# Mutations in a minibinder against a DUF7674 domain-containing protein

The target is a DUF7674 domain-containing protein from Bacteroidota.

Target sequence: MKNKIYDIPKAARYLAFRIPTIKTEILKLSAMRNFAAILQSIINYQHEILSGHKVEQLKVSIQAIGRIYVKGNTHIRYLIRNLYLRAQAFYADRCTNTEWILIQSYVPQKIKLISINLNK

Starting binder sequence: MKRSALLTIRVLAHQFIAAIIIEGDPEEASEFLKQFEKVLGKGSNPDANKIEELAEKLAKARGNKEEADKLADELLKLLDKFVFKEMKKE

Predicted complex (target, then binder):
């Protein structure tokens, strides 16, 4: 698994492993070949955690997205950049400053720069 | 519009754009465009009308990567502005 570029089925299995709370939904959507919906489900999961102000519970899922961005193929990177990161920009206004700082500490630096540019 | 419908619009739009830009199935791109237009509906909403206009232009720009990339970026900016604005009206 290490040193190989992730394709969509492999990325989905990795996400299901790292985010067990929604594992069944991720695997169902993977069987339907709908990676866009997988990312949207992760966004919904993260937004529910944020609504409960349980920001530390976001760490693993944010790091998991970061890893498949780094190791993923062109399709995966495109969807993370354009579907996932755009949605995160709209949630910045819903965080306290302290919560936002903590969330940003979980995000790899390369992805932070992309998010900043999307928000301009 | 219901939150679930707005999130469905996001998923369909990204599948449509990925189909065009990543050289996916042209028939799948056309099918997503039809579903996208059905979910947005006909209306006097200028934002929704502009989004549909951009989607049609993007579908016709297949084979012109530079134009398709520009249209996709504009479409996604308007789409997310529309979707999240509508979700805030709750």

All structures and binding effects described here are computed, not measured.

## Trial 1: Ala18Gln, Met87Ile

Glutamine in place of Ala18, with isoleucine in place of Met87, appears to impair predicted binding. In the incumbent, the best design so far, Ala18 (helix 1) rests against target His75, and Met87 (helix 4) grazes target Tyr91. The variant cannot be placed reliably, so crowding by the longer glutamine is only a possibility.

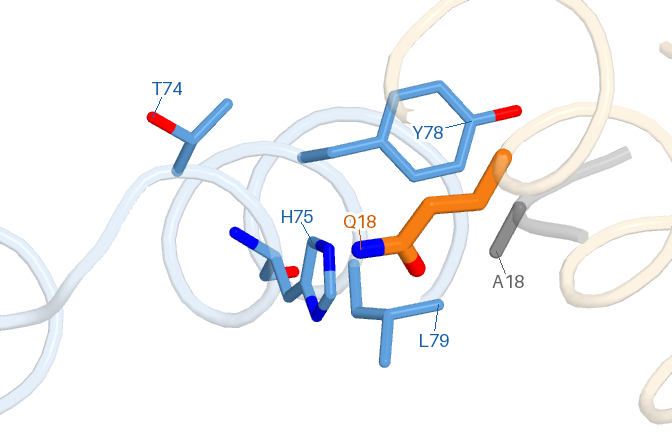
Glutamine (orange) in place of Ala18 (gray), with target Thr74, His75, Tyr78 and Leu79 (blue). Only one of the repeated predictions is pictured each time, with dashes for its possible hydrogen bonds; the text counts only contacts that most of the models share.

## Trial 2: Arg10Lys, Asp80Gln

The computed effect of lysine in place of Arg10 and glutamine in place of Asp80 is a large reduction in binding. Arg10 (helix 1) hydrogen-bonds to the target's Gln40 and Leu83 backbone, while Asp80 (helix 4) meets target Phe90. No dependable complex emerges. Lysine keeps the charge but may not bridge both partners as arginine's guanidinium does.

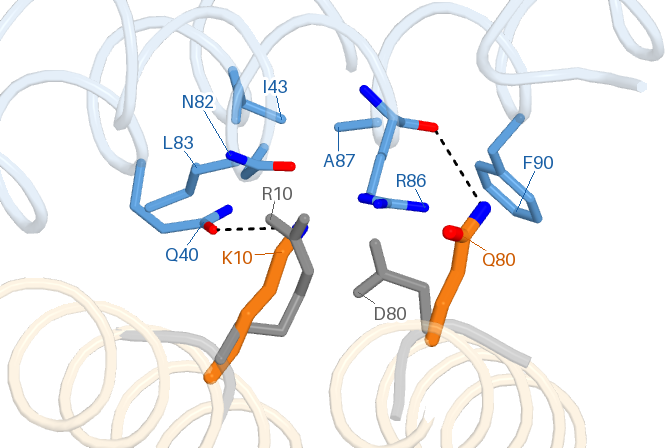
Lysine and glutamine in place of Arg10 and Asp80, with target Gln40, Leu83, Arg86 and Phe90.

## Trial 3: Arg10Lys, Gln15Arg

According to the prediction, the variant with lysine in place of Arg10 and arginine in place of Gln15 binds far worse than the incumbent. Gln15 (helix 1) hydrogen-bonds to target loop residue Asn34; the new contacts are uncertain. Both Lys10 variants fare badly, casting suspicion on that mutation without isolating it.

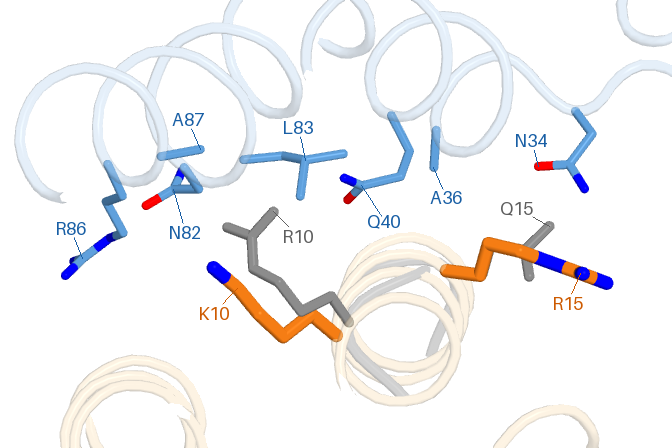
Lysine and arginine in place of Arg10 and Gln15, with target Asn34, Gln40 and Leu83.

## Trial 4: Arg3Val, Asp80Ser

With valine in place of Arg3 and serine in place of Asp80, the binder is expected to bind far less avidly. Arg3 (helix 1) only brushes target His47 and Tyr91, whereas Asp80 lies against target Phe90. Serine may be too short to preserve that contact, although the variant's binding mode is unresolved.

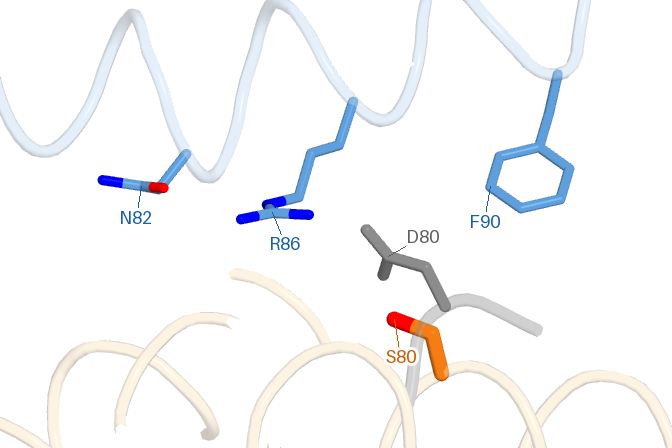
Serine in place of Asp80, laid onto the incumbent's pose, with target Asn82, Arg86 and Phe90.

## Trial 5: Gln15Asn, Phe84Asp

The binder takes asparagine in place of Gln15 and aspartate in place of Phe84; predicted affinity decreases. Phe84 (helix 4) nestles against target Ala87, Phe90 and Tyr91. The variant has no trustworthy placement, but a carboxylate probably suits this largely nonpolar patch poorly.

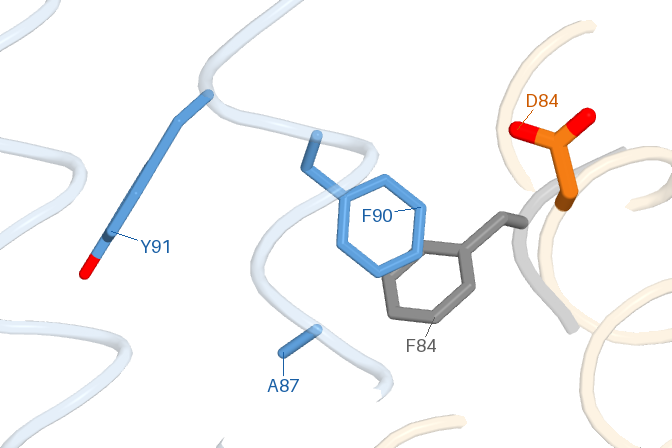
Aspartate in place of Phe84, with target Ala87, Phe90 and Tyr91.

## Trial 6: Gln15Leu, Phe84Trp

Introduced together, leucine in place of Gln15 and tryptophan in place of Phe84 are a large setback for modelled binding. Leucine's side chain cannot hydrogen-bond to target Asn34, and tryptophan may be too bulky beside target Phe90. Without a reliable structure, neither explanation is established.

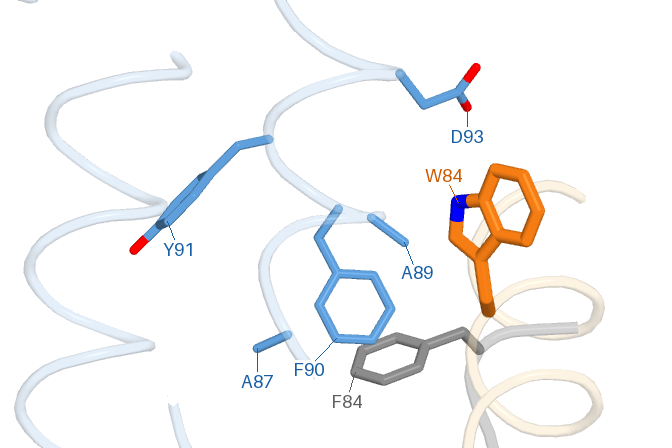
Tryptophan in place of Phe84, with target Ala87, Phe90 and Tyr91.

## Trial 7: Ile17Phe, Ile22Ser

Phenylalanine in place of Ile17, with serine in place of Ile22, appears to weaken predicted binding. Both helix 1 isoleucines touch target Tyr78, and Ile22 also meets target His75. Serine gives up nonpolar surface and phenylalanine adds bulk; either could disturb this packing, though the new arrangement is unclear.

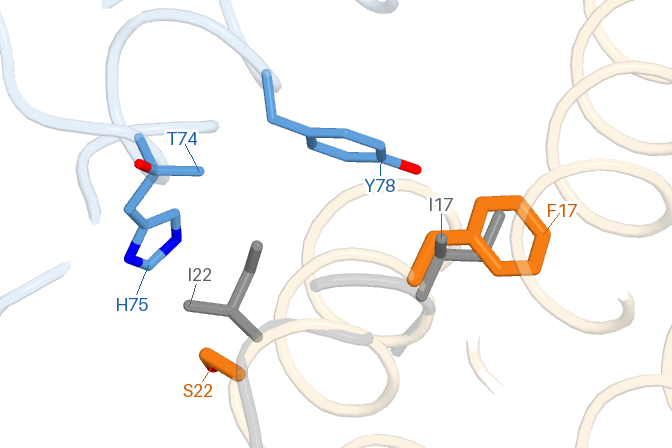
Serine and phenylalanine in place of Ile22 and Ile17, with target Thr74, His75 and Tyr78.

## Trial 8: Arg3Val, Gln15Asn

The predicted effect of valine in place of Arg3 and asparagine in place of Gln15 is roughly neutral, and the incumbent stays. Val3 makes no lasting contact, and Asn15 skims target Asn34 and Ala36 without the former hydrogen bond. This tolerance suggests that the mutations at Asp80 and Phe84 drive the losses in trials 4 and 5.

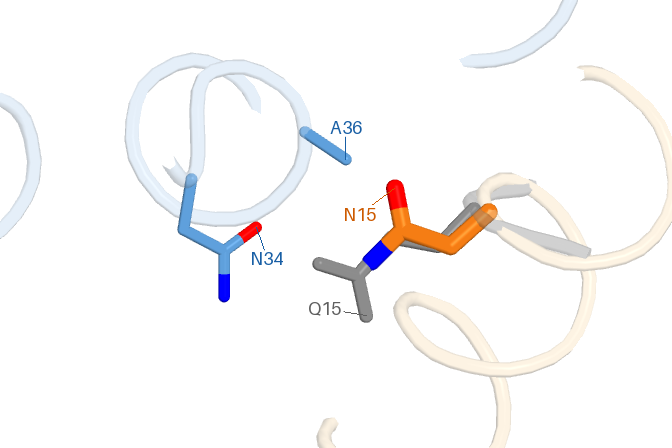
Asparagine in place of Gln15, with target Asn34 and Ala36.

## Trial 9: Val11Ala, Lys77Tyr

According to the prediction, the variant with alanine in place of Val11 and tyrosine in place of Lys77 binds worse than the incumbent. Val11 (helix 1) fits against target Ala36, Ala37 and Gln40, while Lys77 (helix 4) scarcely reaches target Arg86. Alanine may leave a gap, but the modelled complex is too uncertain to tell.

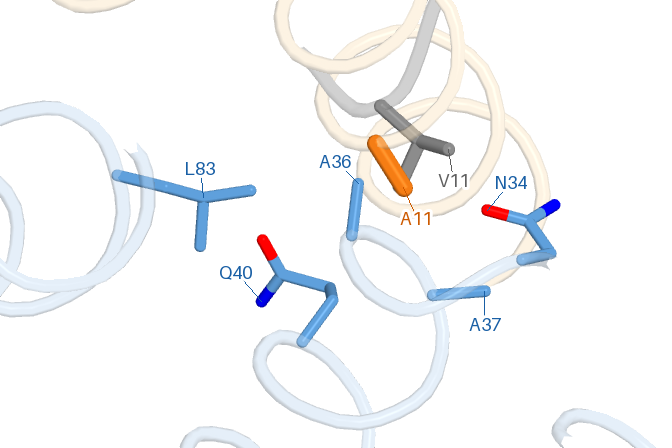
Alanine in place of Val11, with target Ala36, Ala37 and Gln40.

## Trial 10: Leu7Asn, Asp73Glu

With asparagine in place of Leu7 and glutamate in place of Asp73, the binder is expected to bind more avidly, and both mutations are carried forward. Asn7 (helix 1) keeps leucine's contact with target Gln40 and adds a hydrogen bond to it. Glu73 (helix 4) preserves the salt bridge to target Arg86, which now also pairs with binder Asp80. These polar gains may outweigh binder Phe84's lost contact with target Ala87.

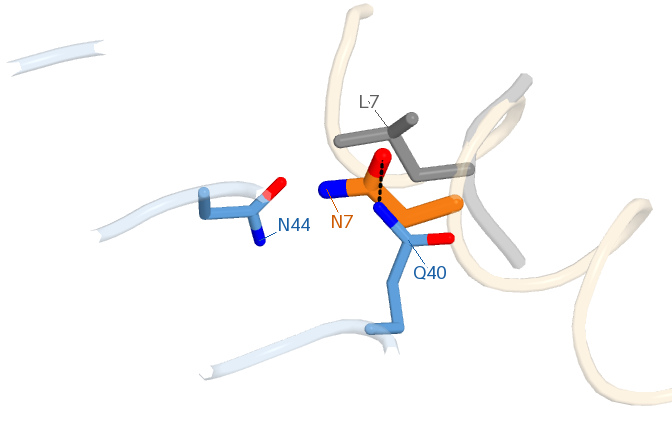
Asparagine in place of Leu7, with target Gln40 and Asn44.

## Trial 11: Ala18Ser, Ile22Phe

The binder takes serine in place of Ala18 and phenylalanine in place of Ile22; predicted affinity increases greatly, making this the incumbent. Ser18 still sits against target His75 and now hydrogen-bonds to it. Phe22 covers target Thr74, His75 and Tyr78, as isoleucine does, but may suit the rings better. Binder His14 gains contact with target Leu79, binder Glu73 pairs with target Arg81, and binder Glu23 leaves target His75. Neither mutation can be credited alone.

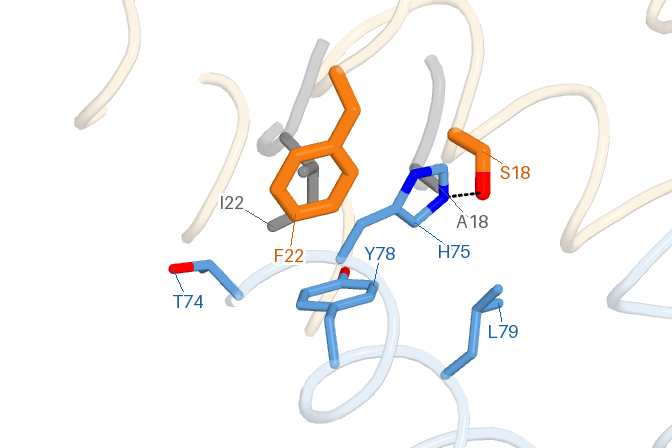
Phenylalanine and serine in place of Ile22 and Ala18, with target Thr74, His75 and Tyr78.

## Trial 12: His14Phe, Gly63Asp

Introduced together, phenylalanine in place of His14 and aspartate in place of Gly63 are about neutral for computed binding, so the incumbent stays. Phe14 (helix 1) adds target Tyr78 to histidine's partners, Leu79, Asn82 and Leu83. Binder loop position 63 makes no stable contact either way. Loss of the salt bridge between binder Glu73 and target Arg81 may offset the added packing.

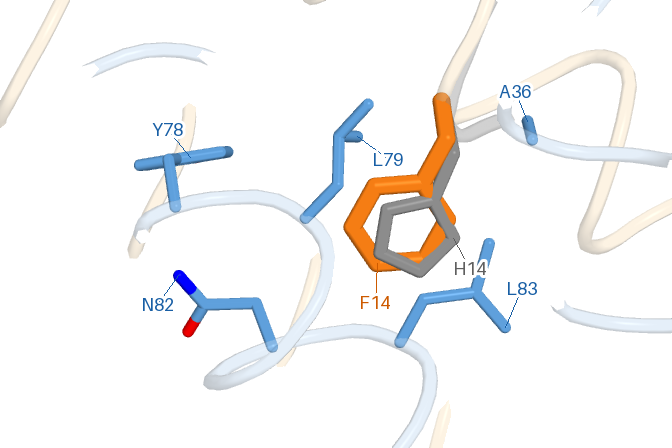
Phenylalanine in place of His14, with target Tyr78, Leu79, Asn82 and Leu83.

## Trial 13: His14Phe, Lys88Arg

Phenylalanine in place of His14, with arginine in place of Lys88, appears to improve predicted binding, and both are kept. Phe14 again reaches target Tyr78, while Arg88 (helix 4), unlike lysine, leans on target Phe90. Binder Arg10 gains a hydrogen bond to the target's Asn82 backbone, although it and Asn7 lose theirs to target Gln40. Comparison with trial 12 suggests that Arg88 contributes, but the absence of Asp63 could also matter.

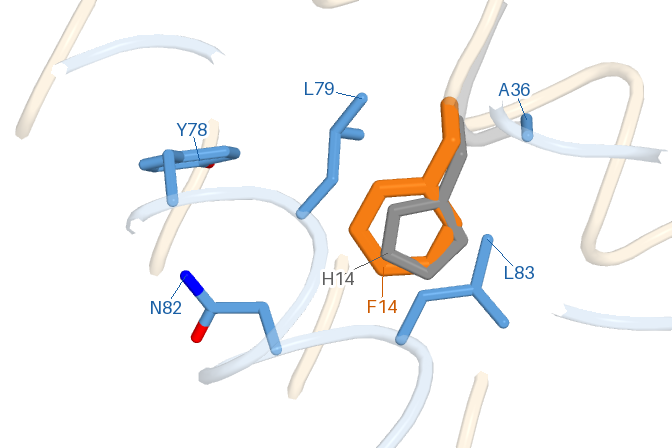
Phenylalanine in place of His14, with target Tyr78, Leu79, Asn82 and Leu83.

## Trial 14: Phe14Ser, Phe22Thr

The computed effect of serine in place of Phe14 and threonine in place of Phe22 is a large reduction in binding. Together, the incumbent's two rings cover target His75, Tyr78, Leu79, Asn82 and Leu83. The variant finds no convincing placement, plausibly because small polar side chains cannot replace that packing.

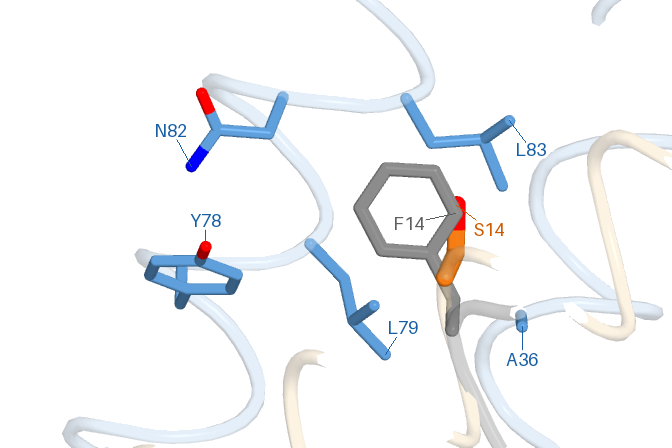
Serine in place of Phe14, with target Tyr78, Leu79, Asn82 and Leu83.

## Trial 15: Gln15Asn, Phe84His

According to the prediction, the variant with asparagine in place of Gln15 and histidine in place of Phe84 binds worse than the incumbent. Asn15 keeps the hydrogen bond to target Asn34 but not the packing. His84 only grazes target Phe90, whereas phenylalanine presses against both it and Ala87. Other contacts shift, including restored hydrogen bonds to target Gln40. Given trial 8, the smaller, more polar ring is the likelier cause.

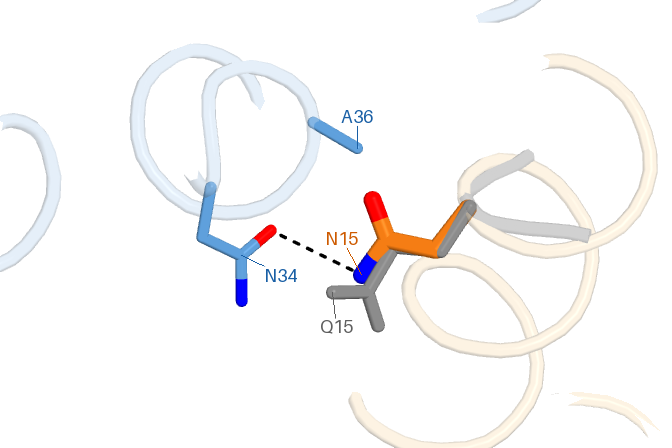
Asparagine in place of Gln15, with target Asn34 and Ala36.

## Trial 16: Phe22His, Leu76Ile

With histidine in place of Phe22 and isoleucine in place of Leu76, the binder is expected to bind much as before, and neither is kept. His22 retains contact with target His75 and Tyr78, suggesting that another flat ring can serve. Ile76 (helix 4) adds target Tyr78 and Arg86 to leucine's partner, Asn82, while binder Phe14 loses target Tyr78.

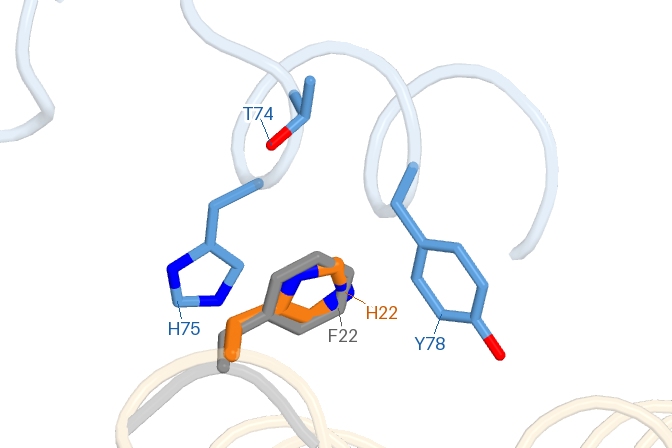
Histidine in place of Phe22, with target Thr74, His75 and Tyr78.

## Final design

The best design comes from trial 13 and carries Asn7, Phe14, Ser18, Phe22, Glu73 and Arg88. Its interface is confidently modelled, and it is predicted to bind far better than the starting binder.

Final binder sequence: MKRSALNTIRVLAFQFISAIIFEGDPEEASEFLKQFEKVLGKGSNPDANKIEELAEKLAKARGNKEEADKLAEELLKLLDKFVFKEMRKE

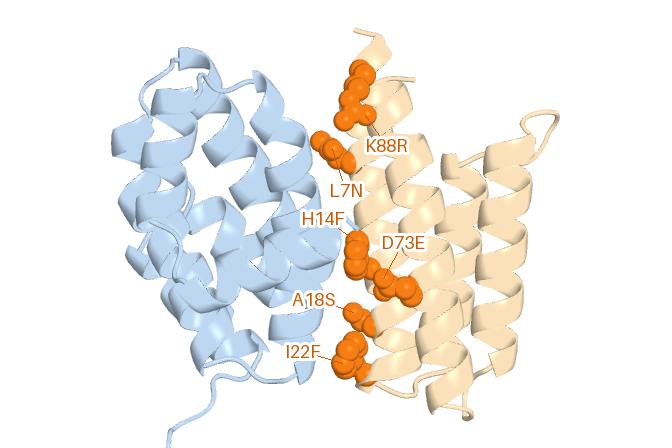
The final complex, with the target pale blue, the binder pale orange and the mutated side chains as orange spheres.

## What the predictions favor

Binder helices 1 and 4 carry the interface; because mutations come in pairs, individual preferences are inferences. On helix 1, the predictions favor rings at positions 14 and 22 against the target helix spanning His75 to Leu83, with a small hydrogen-bonding residue at 18 facing target His75. They also favor arginine at 10 for the target backbone, valine at 11 beside target Ala36 and Ala37, and amides at 7 and 15 facing target Gln40 and Asn34.

On helix 4, they favor acidic residues at 73 and especially 80, which pairs with target Arg86 in the final design, and phenylalanine at 84 with arginine at 88 against target Phe90.

They disfavor variants that replace Arg10 with lysine, neutralize Asp80, shrink Val11, put glutamine at 18, put serine at 14 or serine or threonine at 22, or exchange Phe84 for a more polar or bulkier residue.